# Fitting a minibinder to a strand edge and helix of a putative arsenate reductase

An exposed β-strand edge poses a mixed chemical problem: its backbone offers hydrogen bonds with strict geometry, while the side chains around it range from oily to charged. The site studied here, on a putative arsenate reductase from *Neisseria gonorrhoeae*, combined such an edge with neighbouring helices and loops.

Target sequence: MSEIKIFHNPRCSKSRAAVSLLEERGIAAEAVKYLDTPPDLSELKDIFNKLGLESARGMMRVKDDLYKELGLDNPDLDNDALLRAIADHPALLERPIVLGKR

Starting 87-residue minibinder: GPVEDYANNGDEDKARAILSVTFKDGALLTFYFKNGVVEIQKAANVKDEELANRFIDFLKEKLKNESDPVKAPVDLLEIVDEFLAQQ

Here is the predicted structure of the unmutated complex.
């Protein structure tokens, strides 16, 4: 059985549907409610590396008002600064994120 | 109506999911579902490039008409299993 982890927001209907579909298909997955148990900077760096992203913006909700309010579109911000922003403001995290081992 | 307008505009821009699969040999493949399209974001630590390329081709064919950002990541997990069973 492959180990699967899904980062989701249970207030989002699409996140709930993804978790329900995994259950319906018998796919065992660890569901992480990242707004209730926010990942810290170390965990966010781990996610960033596992996703293999060049920019942390690839795991951020860049269309949200919060992203704009925090000035995160500034091209001088590096990935460490962006990941710290997610640690400080977990609502910035893109969802769902699915990490699997096969 | 206003419901159709919001759904069309909002769903396309915000309907994305990220899936990353780490294989037993340490290879990592990361995929985005964005605007109804599967995008291959990253391939890292790939020791068998021919196998990885065959998987990516297999995945693209299986998902070329799938636009549901909820269903696609779950389907991808099953597609991975299907591909590996054929190797």
């Amino acid at each position: 059985m492959s180990e699967i982890k899904i980062f989701h927001n249970p207030r989002c209907s699409k996140s709930r549907a993804a978790v329900s579909l995994l259950e319906e298909r018998g796919i065992a997955a660890e569901a992480v409610k990242y707004l209730d148990t926010p990942p810290d900077l170390s965990e966010l760096k781990d996610i960033f590396n596992k996703l293999g992203l060049e920019s942390a913006r690839g795991m951020m909700r860049v269309k949200d008002d919060l992203y704009k309010e925090l000035g995160l579109d500034n091209p001088d911000l590096d990935n460490d600064a962006l990941l710290r922003a997610i640690a400080d403001h977990p609502a910035l995290l893109e969802r769902p994120i699915v990490l699997g081992k096969r | 109506g206003p419901v159709e307008d919001y759904a069309n505009n909002g769903d396309e821009d915000k309907a994305r999911a990220i899936l990353s699969v780490t294989f037993k040999d340490g290879a990592l493949l990361t995929f985005y579902f964005k605007n109804g399209v599967v995008e291959i974001q990253k391939a890292a630590n790939v020791k068998d490039e021919e196998l990885a390329n065959r998987f990516i081709d297999f995945l693209k064919e299986k998902l070329k008409n799938e636009s549901d950002p909820v269903k696609a990541p779950v389907d991808l997990l099953e597609i991975v299993d299907e591909f590996l069973a054929q190797q």

All structures and binding outcomes described here came from computation, and none was measured. Each step applied mutations to the incumbent, the best design up to that point, and was judged against it.

At the start, binder strand 2 paired with the target backbone at P96, V98, G100 and R102. Binder helix 2 laid V70 and V74 against the target helix spanning K14 to R25, and its acidic residues formed salt bridges with target R25 and R102.

## Strand 2 and helix 2

Step 1, R16M/F23D, was predicted to destabilize the complex. Binder R16 had formed a salt bridge with target E94, and F23 had rested against target R102. Methionine cannot supply that charge and aspartate lacks the aromatic face, so either loss could have mattered. The variant could not be placed reliably, leaving its contacts unknown.

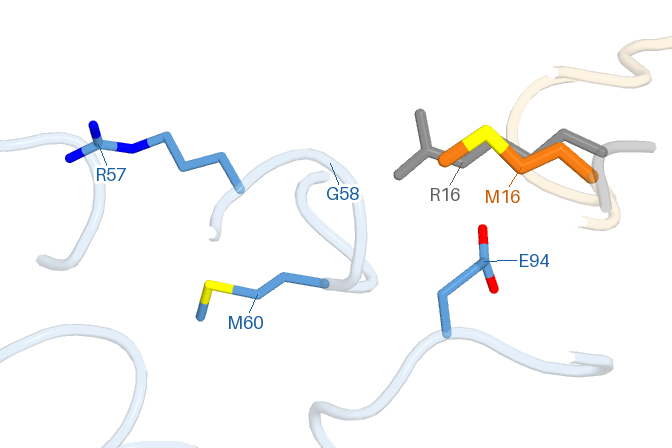
R16M near target R57, G58, M60 and E94, with the old side chain gray, the new one orange and target residues blue. These views use one predicted model apiece and draw its polar contacts as dashes; a bond that most other predictions lack is treated as absent in the text.

In step 2, R16L/D81Q made the modelled interaction weaker. The mutations removed the charges that had paired with target E94 and R102, and again no dependable arrangement emerged. Both variants lacking R16 had lost ground, which suggested that its salt bridge helped the starting design, although R16 was never changed alone.

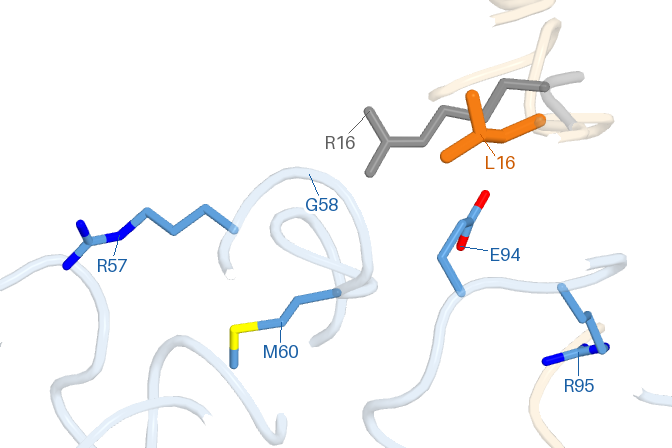
R16L beside target R57, G58, M60, E94 and R95.

With K24Q/L77D in step 3, the modelled interaction got weaker. Binder K24 had only grazed target R102, whereas L77 had sat against target I4. Putting a carboxylate on that nonpolar patch was the likelier cost, but the variant's position was too uncertain to confirm it. The start remained the incumbent.

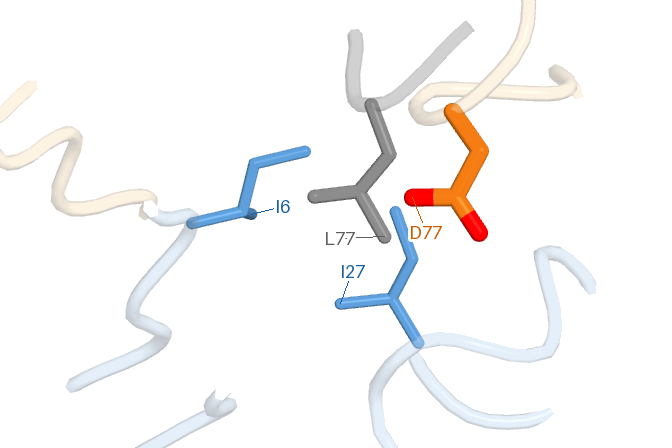
L77D with target I6 and I27, the old binder laid onto the new pose.

Step 4, P73M, was predicted to stabilize the complex and was carried forward. Proline in binder helix 2 had scarcely reached target V98, while methionine made proper contact with it. The longer, flexible side chain probably filled a gap, and removing proline may also have eased the helix.

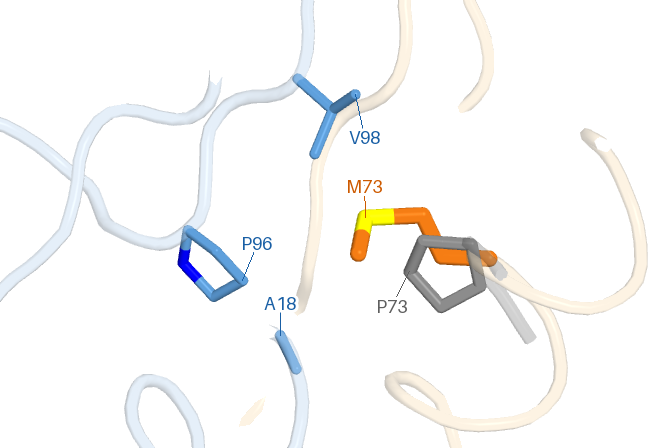
P73M among target A18, P96 and V98.

## Strand 1 and the face of the sheet

Step 5, Y6F/K42R, left the modelled interaction about the same and was not kept. Neither aromatic residue at binder position 6 held a lasting contact. On strand 4, arginine retained lysine's contact with target G52, added a hydrogen bond to its backbone and reached target L53. Losses elsewhere, including binder A17 against target P96, may have offset this.

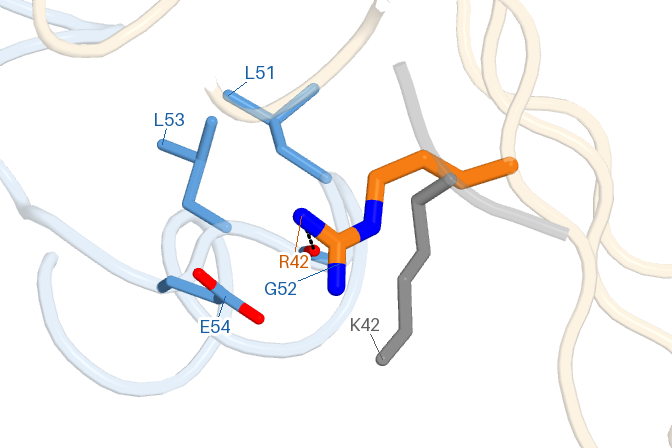
K42R alongside target L51, G52, L53 and E54.

In step 6, N8A/S20A made the modelled interaction much stronger, giving a new incumbent. Binder S20 had hydrogen-bonded to the backbone of target K50 and paired, backbone to backbone, with target V98 and G100. A20 kept only the contact with target L51. The binder shifted, and strand 1 took over the edge: its E4, Y6 and A8 paired with target R102, G100 and V98, respectively, where N8 had made no stable contact. Losing the serine hydroxyl may have released the old pairing while a small residue at position 8 admitted the new one, but the two effects were not separated.

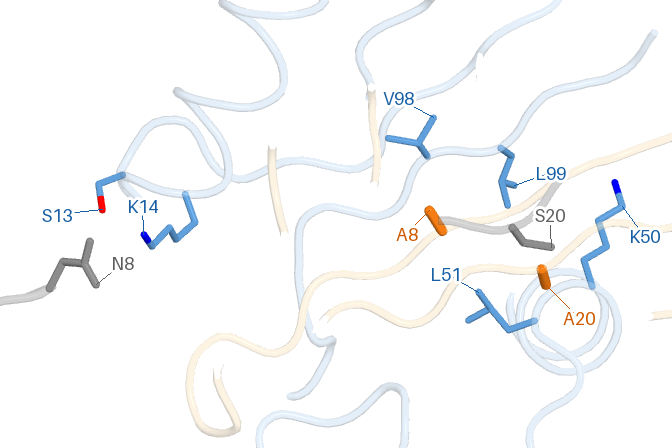
S20A and N8A with target S13, K14, K50, L51, V98 and L99.

Step 7, Y6K/A7W, was predicted to destabilize the complex severely. Binder Y6 had paired with target G100, and A7 had nestled against target K50 and L51. In the shifted variant, K6 lost contact, W7 lay against target R57 and G58, and the backbone bonds to target V98 and R102 disappeared. Tryptophan was plausibly too large for alanine's place.

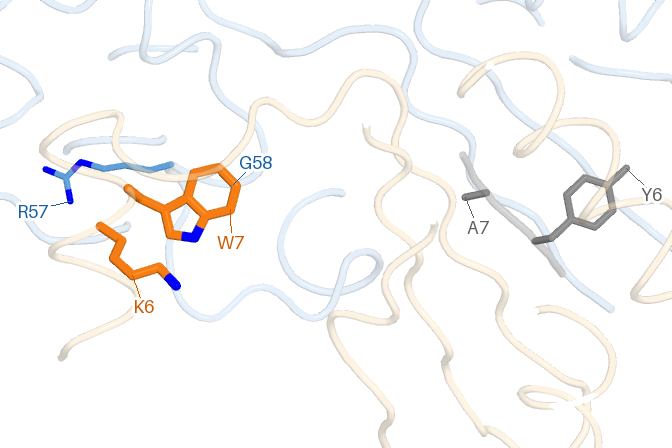
A7W and Y6K with target R57 and G58, the old binder laid onto the new pose.

The modelled interaction got much weaker with D5Q/N9W/A20L in step 8. Binder Q5 and L20 both leaned on target K50, and W9 added contact with target G58. However, the hydrogen bonds from N9 to the backbone of target E94 and P96 were gone, and binder A7 left target K50 and L51. The added bulk may have pried the sheet away from its seat.

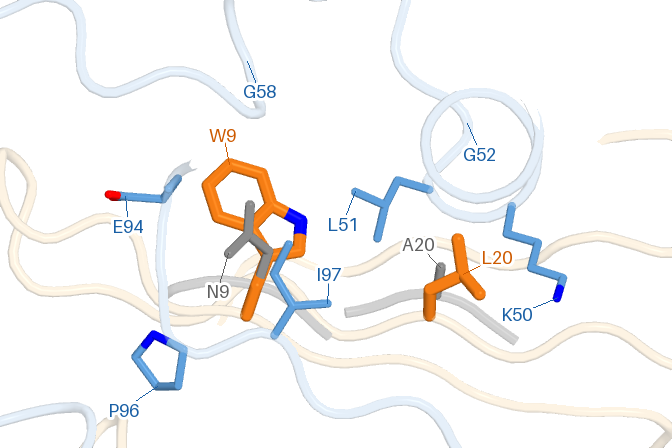
N9W and A20L amid target K50, L51, G58, E94, P96 and I97.

In step 9, A7Q/D13S/V74D was predicted to destabilize the complex greatly. The binder adopted a different pose: position 7 left target K50 and L51, loop position 13 left target K63, and position 74 exchanged target L21, L22 and R25 for C12. Making the nonpolar contacts at 7 and 74 polar was a reasonable explanation, since burying aspartate in particular is costly.

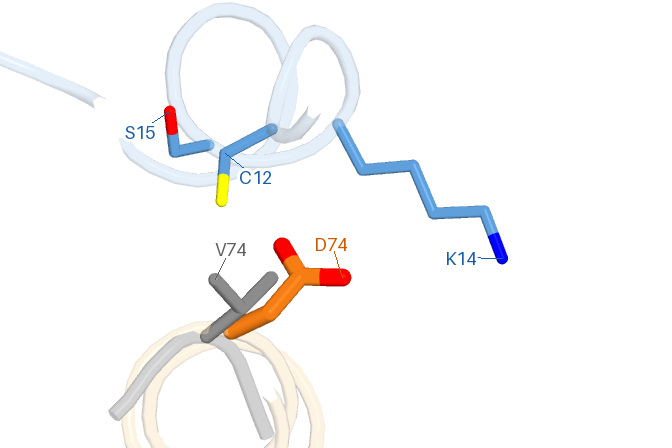
V74D with target C12, K14 and S15, the old binder laid onto the new pose.

Step 10, Y6W/A8F, weakened the modelled interaction. Both binder positions kept their backbone pairing, while W6 added contact with target K101 and F8 with target V98. Meanwhile, binder N9 switched its hydrogen bonding from target E94 and P96 to G58. The contacts did not clearly explain the decline, and the step 6 design remained the incumbent.

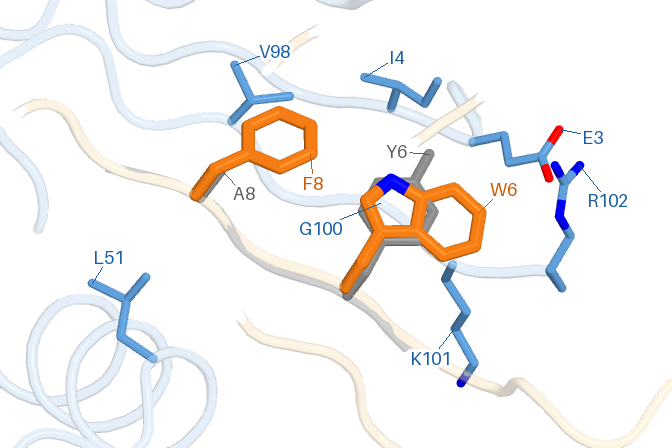
Y6W and A8F near target I4, L51, V98, G100, K101 and R102.

## The ends of the paired strand and the polar rim

Step 11, G10Y/D13S/L84D, strengthened the modelled interaction, and all three mutations were carried forward. Binder Y10 preserved glycine's backbone bond to target P96 and added contact with target K14. S13 stayed against target K63, while D84 kept leucine's contact with target R102 and added a salt bridge. Either the ring or the charge could have helped. Binder N9 made the same switch as in step 10, so that switch alone was unlikely to explain either result.

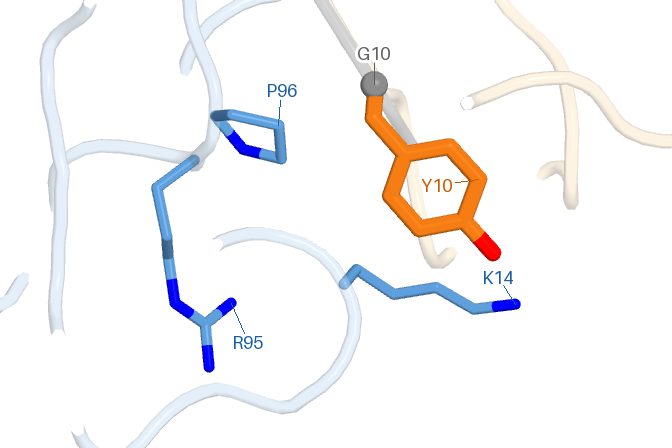
G10Y beside target K14, R95 and P96.

In step 12, Y10P/L76H/E78D was predicted to destabilize the complex slightly. Proline, which has no backbone NH, lost the hydrogen bond to target P96 as well as the contact with K14, although it settled against target E94, R95 and P96. Binder position 76 stayed out of contact, and D78 maintained the salt bridge to target R25. Position 10 therefore seemed the likeliest source of the small loss.

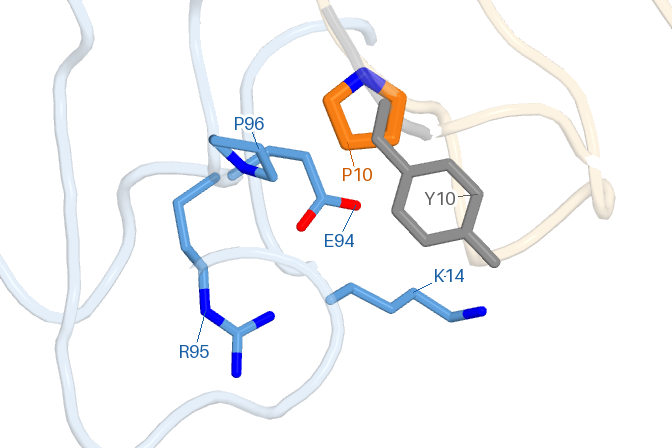
Y10P with target K14, E94, R95 and P96.

Step 13, Y10P/K42S, made the modelled interaction much weaker. Binder S42 still hydrogen-bonded to target G52 but lacked lysine's salt bridge with target E54. The binder shifted, P10 merely brushed target R61 and R95, and binder E4 lost target K101 and R102. Loosening the strand end and the loop contact together may have let it slip.

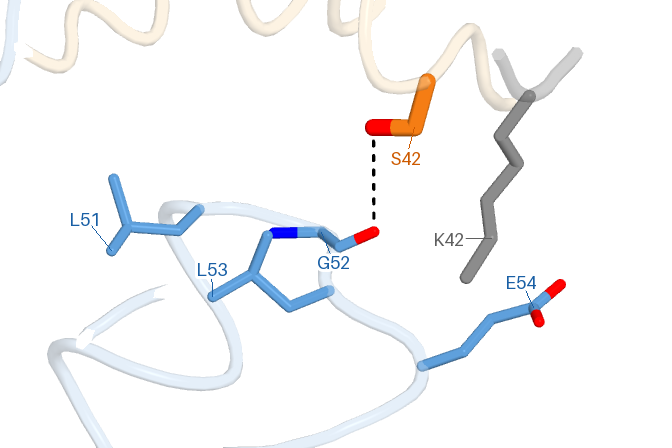
K42S near target L51, G52, L53 and E54.

The predicted stability was essentially unchanged by E4D/E12D/E78L in step 14, so the incumbent stayed. Binder D4 and D12 kept their backbone bonds but lost salt bridges to target K101 and R95, respectively. L78 traded its predecessor's salt bridge with target R25 for nonpolar contact with target R25 and I27. These ion pairs appeared dispensable, or else the new packing compensated.

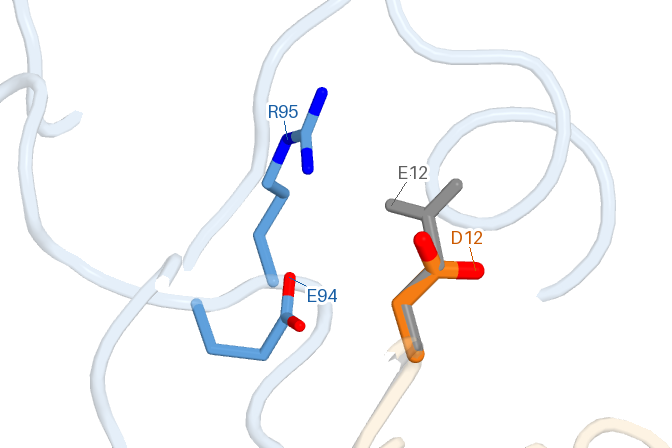
E12D beside target E94 and R95.

Step 15, T30E/K42S, left the modelled interaction about as strong as before and was not adopted. On binder strand 3, E30 touched target G52 where T30 had hydrogen-bonded to the backbone of target L51. S42 hardly reached target G52 and made no salt bridge. Because K42S was tolerated here, the large loss in step 13 probably depended on its combination with Y10P.

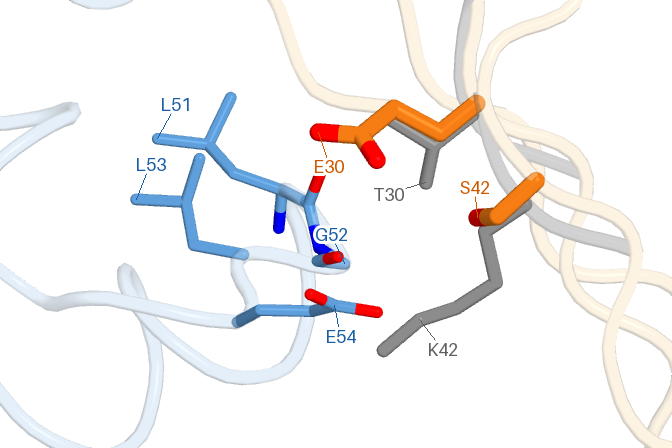
T30E and K42S alongside target L51, G52, L53 and E54.

## The interface as a whole

The best design in the series was the step 11 variant, N8A/G10Y/D13S/S20A/P73M/L84D, whose modelled interaction was far stronger than that of the start.

Its sequence: GPVEDYAANYDESKARAILAVTFKDGALLTFYFKNGVVEIQKAANVKDEELANRFIDFLKEKLKNESDPVKAMVDLLEIVDEFDAQQ

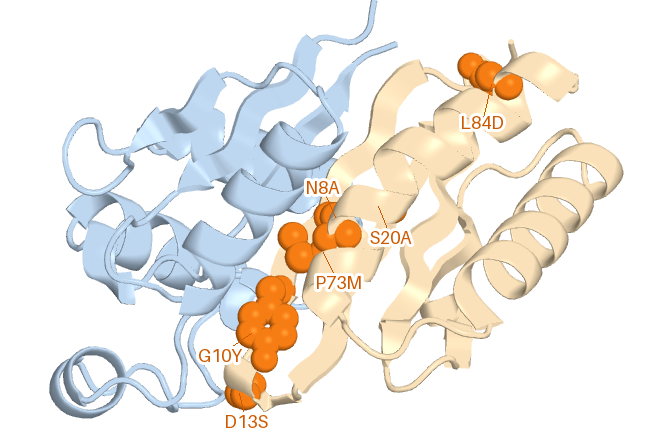
The whole final complex, with the target pale blue, the binder pale orange and side chains that differ from the start as orange spheres.

The predictions favored a binder whose strand 1 paired through positions 4, 6, 8 and 10 with target R102, G100, V98 and P96. That arrangement did best with alanine at 7, 8 and 20, a compact hydrogen-bonding asparagine at 9, and tyrosine at 6 and 10. On helix 2, the favored design placed nonpolar V70 and V74 against the target helix, M73 by target P96, and L77 against target I4, I27 and V98. Acidic residues at binder positions 75, 81 and 84 met target R25 and R102, while positions 30, 42 and 78 tolerated some change.

The changes to avoid, all inferred from combined mutations, were extra bulk at binder positions 7 to 9 and 20, aspartate at 74 or 77, and proline at 10, especially together with the loss of K42.